Side-chain swaps in an antibody Fv against a helix-turn-helix XRE-family like protein

The starting design is an antibody Fv: VH: EVQLVQSGAEVKKPGASVKVSCKASGFDLTDYFMHWVRQRPGQGLEWIGWIDSDEGKTMFDPKFQGKARITVDASISTAYLELSRLRSDDTAVYYCSRLFSGYWGQGTLVTVSS VL: AVVMTQTPLSLPVTLGQPASISCKSSQSLQKSGGTSFLNWFQQRPGQSPKRLIYLASSRASGVPDRFSGSGSGTDFTLKISRVEAEDLGVYYCWQNYDRLITFGQGTKLEIK

Its target is a helix-turn-helix XRE-family like protein: MNKRKSCVTYLYQDSLARRMKELGVSRSELATMTGLSPCTILTACNGRPVSVRTIAKILEHLQVDPSEEDDYWGIDPV

Computed backbone of the complex, before any changes:
Amino acid sequence: MNKRKSCVTYLYQDSLARRMKELGVSRSELATMTGLSPCTILTACNGRPVSVRTIAKILEHLQVDPSEEDDYWGIDPV
Amino acid sequence: EVQLVQSGAEVKKPGASVKVSCKASGFDLTDYFMHWVRQRPGQGLEWIGWIDSDEGKTMFDPKFQGKARITVDASISTAYLELSRLRSDDTAVYYCSRLFSGYWGQGTLVTVSS
Amino acid sequence: AVVMTQTPLSLPVTLGQPASISCKSSQSLQKSGGTSFLNWFQQRPGQSPKRLIYLASSRASGVPDRFSGSGSGTDFTLKISRVEAEDLGVYYCWQNYDRLITFGQGTKLEIK
């Protein structure tokens, strides 16, 4: 029996896009910085579900202040 | 709160190995890279390498390639640095760190004396 | 590998006076949109390093406004407008342009 998701996590598109623009970081550069696949970066940048782990890697490498991380991502019920 | 607590000081002879532990609390270790950094007496910081704790992938400064090994035991939220073939100039304080977030362990003094 | 060069390595200061530390990288730390991935740590005597400045000019949480970072590309500067006793210690620049990290040699800020 497969484990069922109770929620999905995602990066807010407007917050992520704004941060990447502030830093001048392209999606390609973000993939290189984080070690995440281009597909994962595309999914994240389009506001689609990604793991908490993916969110943490992206926010850390974009040097988001730990006190501001909650402005970047959300949790929704499935 | 985020804490990184390291194992105690070690005294070793040249040629031996050492394994330093770093226990994480207040966060899921598998969500972040763990970095290891050393500081030799009277000298600056030297980056050793990182581990991506969820996949076990590592990267090292070329200076430490083949000398350092970084591992994680996620079941006990602990990262490890192992150094082999110790020399006297490996005497240093060794830190684990969530480098980009600014969280550091207290440091572990490893003394290598002949 | 990216080499980070700090000057001076030792900086004698008088309390209440300004201090300035230079950091140069062997290659540009600037991403396509113009931001440079250059950071500063402060290490007080007997303590672990602490986050001071990130992304060349952003102060970390809790860092007093007497600290400022500037520069881009390959040339960076950390300034302290008025040195206080608690500012004594060693300052390191470091780069995270990619996943290979390098530190400058450190600049020891000490009383004249």

All structures and binding outcomes here are computed, not measured. Numbering is sequential along each chain. Binder residues are marked heavy or light, and unmarked residues belong to the target.

The heavy chain sits along the target helix that runs through R53 and H61. Heavy D52 and D54 form salt bridges with target K57 and R53, respectively, while heavy Y32, F33 and F100 lay their rings against the helix. Light CDR1 hydrogen-bonds to E29 and the backbone of E22 to G24, and covers V25 and M33. Light N39, Y54 and L55 gather around target Q63.

1. The light S32R/G33Y variant is predicted to bind less tightly than the starting design. Light S32 normally hydrogen-bonds to G24 and E29, and light G33 pairs backbone to backbone with G24. The variant has no reliable pose, so crowding of this turn by two large side chains is only an inference. The start remains the working design.

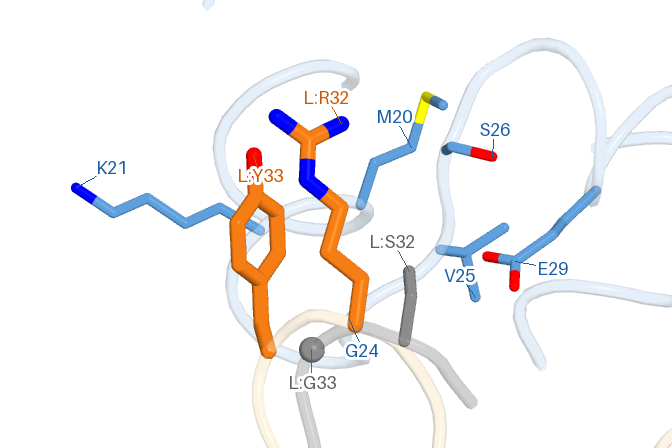
Light S32R/G33Y near target G24, V25 and E29, with old side chains gray, new ones orange and target residues blue. Throughout, dashed lines are the polar contacts of just the one model drawn; some don't hold up in repeat predictions, and the text doesn't count them.

2. Light G34Q/Y54S is likely a setback. Light G34 only grazes G24, whereas light Y54, a framework residue, rests against Q63. The variant cannot be placed with confidence. Losing either the ring or the glycine's flexibility could be responsible.

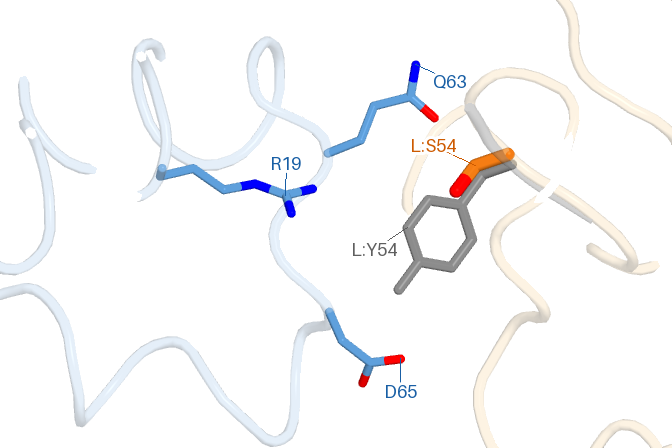
Light Y54S near target R19, Q63 and D65, with the variant laid onto the earlier pose.

3. With heavy D31Y, the complex is predicted to form far more readily. The aspartate in CDR1 only skims the helix, while the tyrosine packs against V52, R53 and A56. Covering this patch with a broad ring apparently outweighs the loss of heavy Y32's contact with E60 and light T35's hydrogen bond to E22. This becomes the working design.

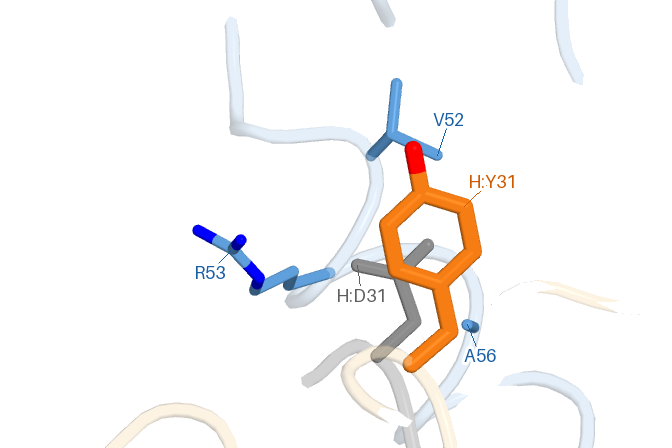
Heavy D31Y beside target V52, R53 and A56.

4. In modelled binding, heavy Y31D/Y32F with light S32G/T35N falls far short of the working design. The Fv adopts a different pose. Heavy position 31 leaves its helical patch, heavy F32 lands on G24, V25 and S26, and both light positions move toward D65. Removing anchors from both chains at once may explain the shift.

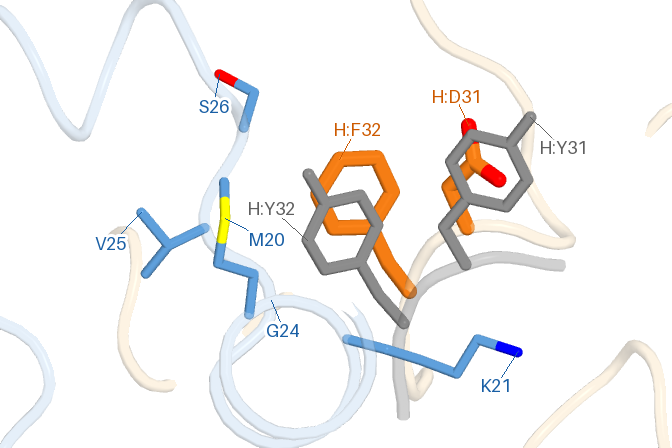
Heavy Y31D/Y32F near target K21, G24, V25 and S26, with the old binder laid onto the new pose.

5. Taken alone, light F37E is expected to bind far less tightly than the working design. The phenylalanine covers nonpolar V25 and M33, and no dependable pose emerges with glutamate. Burying a charge against these side chains is probably costly.

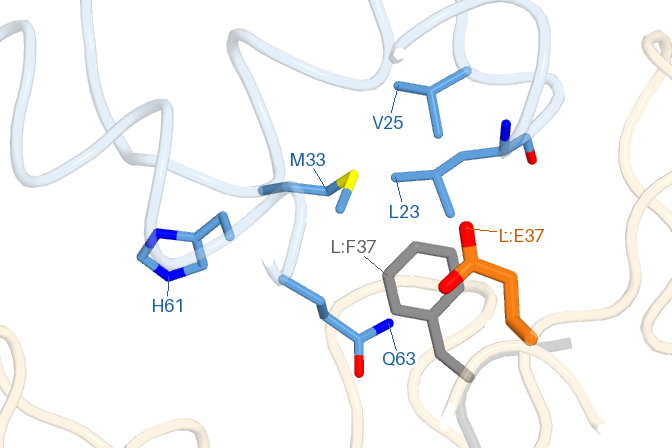
Light F37E among target L23, V25 and M33.

6. Heavy Y32K with light S32Q/G33A/L55H is likely a major setback. The swaps alter the turn that bonds to G24 and E29, the heavy ring on A56, and the light leucine against L23 and Q63. The resulting pose is uncertain, and no single swap can be blamed.

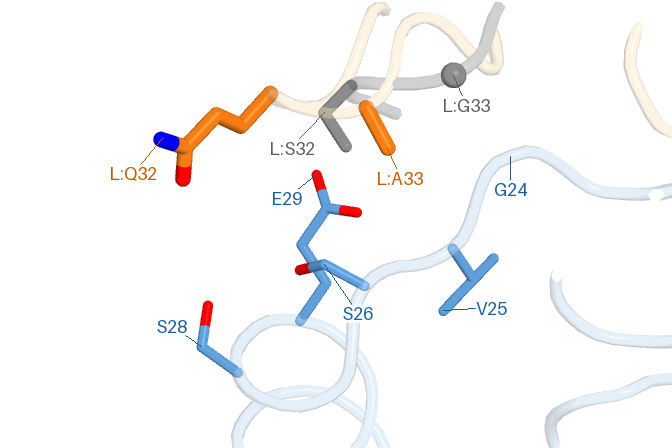
Light S32Q/G33A near target G24, S26 and E29.

7. With heavy L29I/F100Y, the modelled complex forms much more readily. Heavy position 29 makes no steady target contact with either side chain. Heavy Y100 in CDR3 keeps the packing on E60 and H61 and also reaches Q63, while heavy Y32 regains E60 and the heavy F33 backbone hydrogen-bonds to it. A hydroxyl plausibly suits this polar patch, though the two swaps are not separated. Both are carried forward.

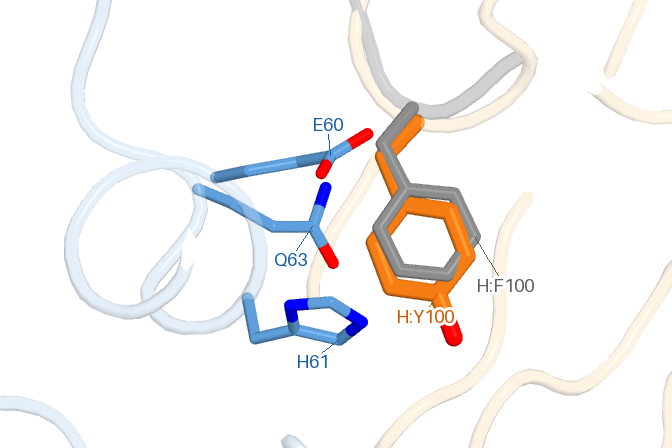
Heavy F100Y beside target E60, H61 and Q63.

8. Predicted binding for heavy Y103F with light Y97P lags far behind the working design. These CDR3 tyrosines only brush P66 and M33, respectively. Heavy F33 loses its hydrogen bond to E60 and light N96 loses its bond to Q63, although heavy S101 and light R51 pick up those partners. Proline may distort the light loop, but the contacts do not clearly explain so large a drop.

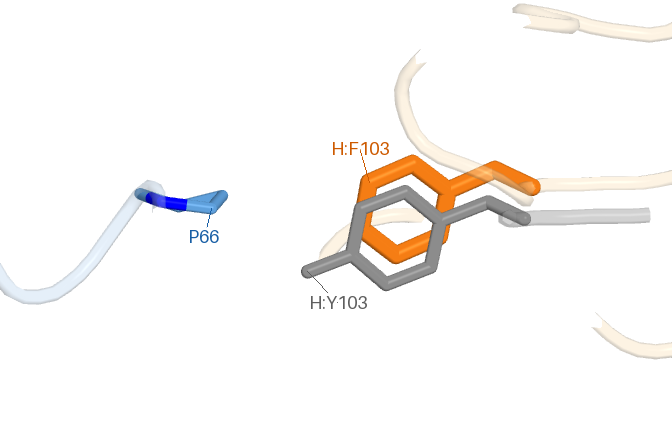
Heavy Y103F near target P66.

9. The heavy Y31D/Y100F variant is predicted to bind far less tightly than the working design. Reverting both tyrosines removes the ring on V52, R53 and A56 and the hydroxyl in heavy CDR3, and leaves no trustworthy pose. Only heavy I29 still differs from the start, so it seems insufficient by itself.

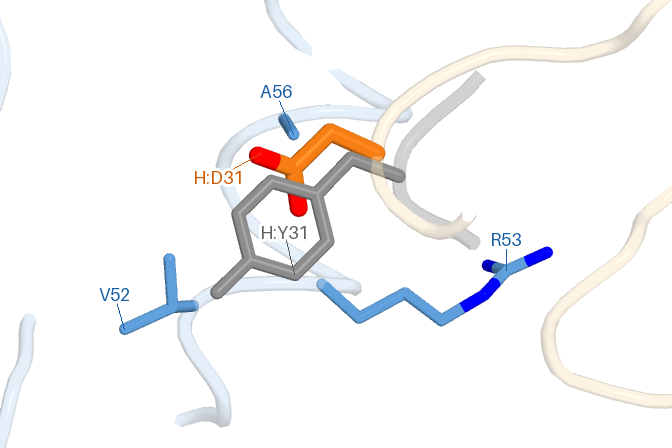
Heavy Y31D near target V52, R53 and A56, with the variant laid onto the earlier pose.

10. Heavy Y100R is likely a large step backward. The tyrosine lies across E60, H61 and Q63. Arginine could in principle pair with E60, yet the variant cannot be reliably placed, suggesting that ring packing matters more here than an opposite charge.

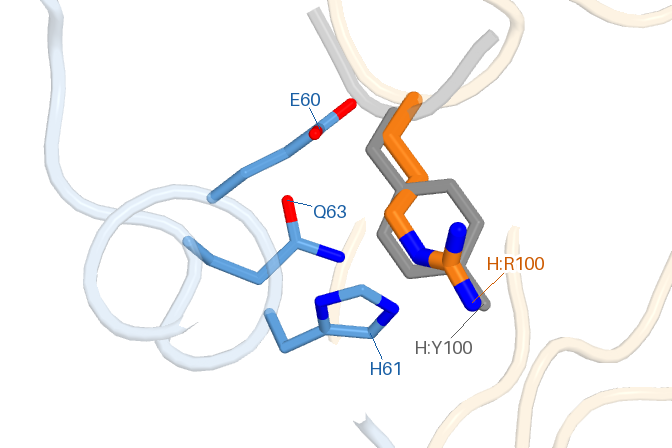
Heavy Y100R beside target E60, H61 and Q63.

11. After heavy F33H/D54E, the complex is expected to form far less readily. Heavy E54 preserves the packing and salt bridge with R53. Heavy H33, however, hardly reaches K57 and E60, giving up the packing on K57 and H61 and the backbone hydrogen bond to E60. The smaller, more polar ring is the likelier cause, though it is not tested alone.

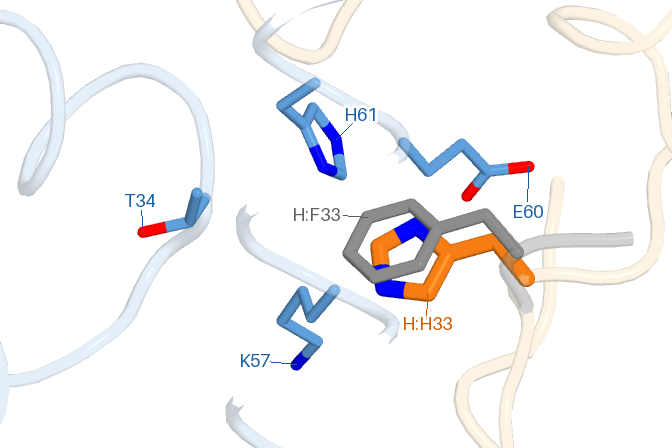
Heavy F33H among target T34, K57, E60 and H61.

12. In computed binding, heavy D52L with light L55I greatly underperforms the working design. Heavy L52 still touches K57 but cannot form the salt bridge, and light I55 keeps L23 while losing Q63. Heavy F33 also loses contacts with K57 and E60. Taking the lysine's charge partner away probably contributes.

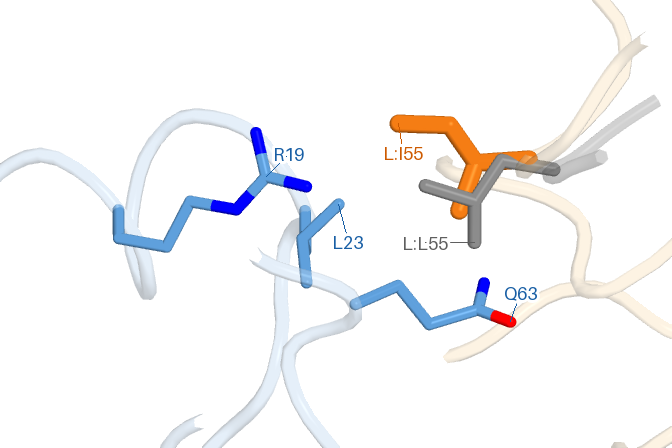
Light L55I near target R19, L23 and Q63.

13. Heavy F33W/S101I/Y103V with light T35S is expected to bind more tightly than the working design. Heavy W33 keeps H61 and reaches T34, giving up its predecessor's contacts with K57 and E60. Light S35 retains the threonine's hold on L23 and adds a backbone-to-backbone hydrogen bond. Heavy I101 only grazes E60 and P66, and heavy V103 makes no steady contact. Elsewhere, heavy R98 gains a salt bridge with E60, and heavy K57 bonds to the backbone of G35, which light R99 stops packing against. Credit cannot be divided, and all four swaps are kept.

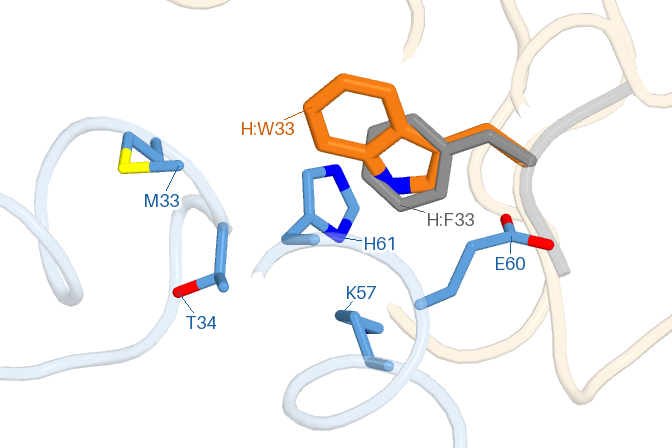
Heavy F33W among target T34, K57, E60 and H61.

14. Heavy Y100F with light Y54P/N96G/D98I is likely a severe setback. Either ring at heavy position 100 packs on E60 and H61, and light position 98 stays peripheral. Light P54 nearly lets go of Q63, and light G96 loses the hydrogen bond to it. Light CDR1 also trades contacts, with light K31 leaving M33 and forming a salt bridge with E29. The loosened hold on Q63 is a plausible cause.

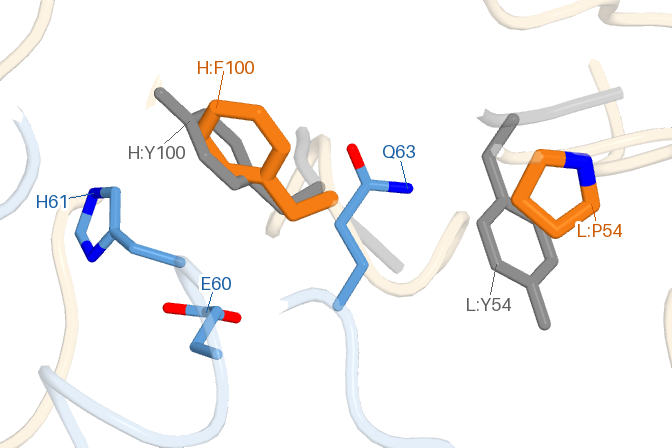
Heavy Y100F and light Y54P near target E60, H61 and Q63.

15. With heavy D52E and light S32R/F37T/Y54T, the complex is predicted to form much less readily. The original residues supply the K57 salt bridge, hydrogen bonds to G24 and E29, and rings against V25, M33 and Q63. No convincing pose remains, perhaps because so many anchors change together.

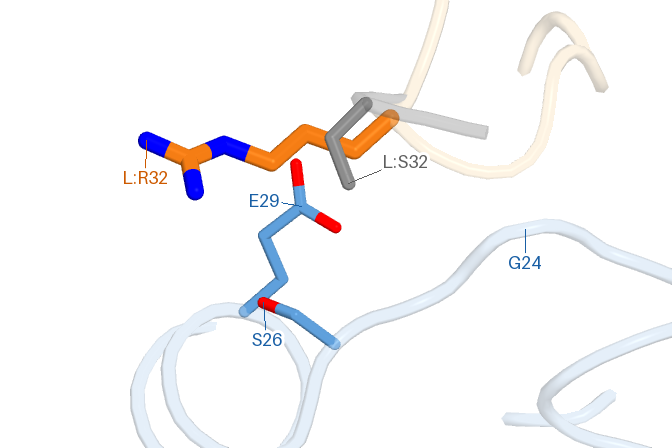
Light S32R near target G24, S26 and E29, with the variant laid onto the earlier pose.

16. The heavy Y32W variant's predicted binding falls below that of the working design. Both rings rest on A56 and E60, so the contacts do not explain the decline. The tyrosine stays.

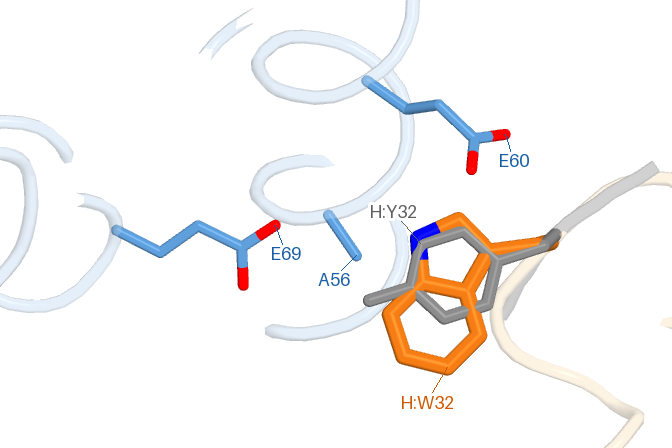
Heavy Y32W near target A56, E60 and E69.

The best design is variant 13, which carries heavy L29I/D31Y/F33W/F100Y/S101I/Y103V and light T35S. Its interface is confidently modelled, and it is predicted to bind far better than the start.

Final sequence: VH: EVQLVQSGAEVKKPGASVKVSCKASGFDITYYWMHWVRQRPGQGLEWIGWIDSDEGKTMFDPKFQGKARITVDASISTAYLELSRLRSDDTAVYYCSRLYIGVWGQGTLVTVSS VL: AVVMTQTPLSLPVTLGQPASISCKSSQSLQKSGGSSFLNWFQQRPGQSPKRLIYLASSRASGVPDRFSGSGSGTDFTLKISRVEAEDLGVYYCWQNYDRLITFGQGTKLEIK

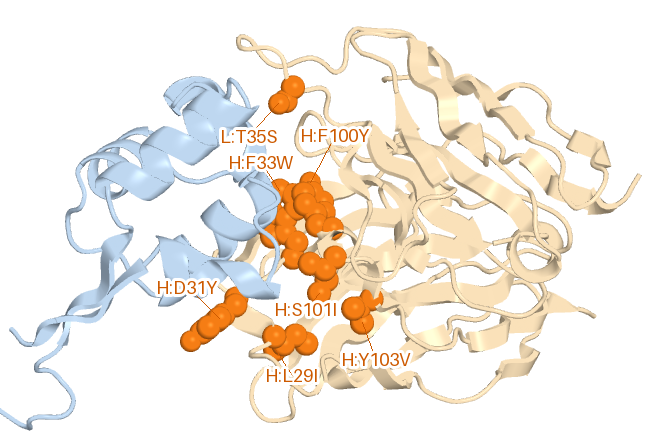
The final complex, with the target pale blue, the binder pale orange and side chains that differ from the start as orange spheres.

Against this target, the predictions favor aromatic rings along the helix from V52 to H61. The clearest case is tyrosine at heavy 31. Tyrosines at heavy 32 and 100 and tryptophan at heavy 33 complete the surface, although the last two arrive alongside other swaps. Complementary charges flank the rings: heavy D52 and D54 meet target K57 and R53, and heavy R98 meets E60.

On the light chain, the favored design places phenylalanine at 37 over V25 and M33, and small residues at 32, 33 and 35 against the backbone of L23 and G24. Light Y54, L55 and N96 surround target Q63.

Single swaps argue against glutamate at light 37, arginine at heavy 100 and tryptophan at heavy 32. Combined swaps suggest, less firmly, avoiding bulk in the light CDR1 turn, histidine at heavy 33, loss of the acid at heavy 52, and prolines at light 54 or 97.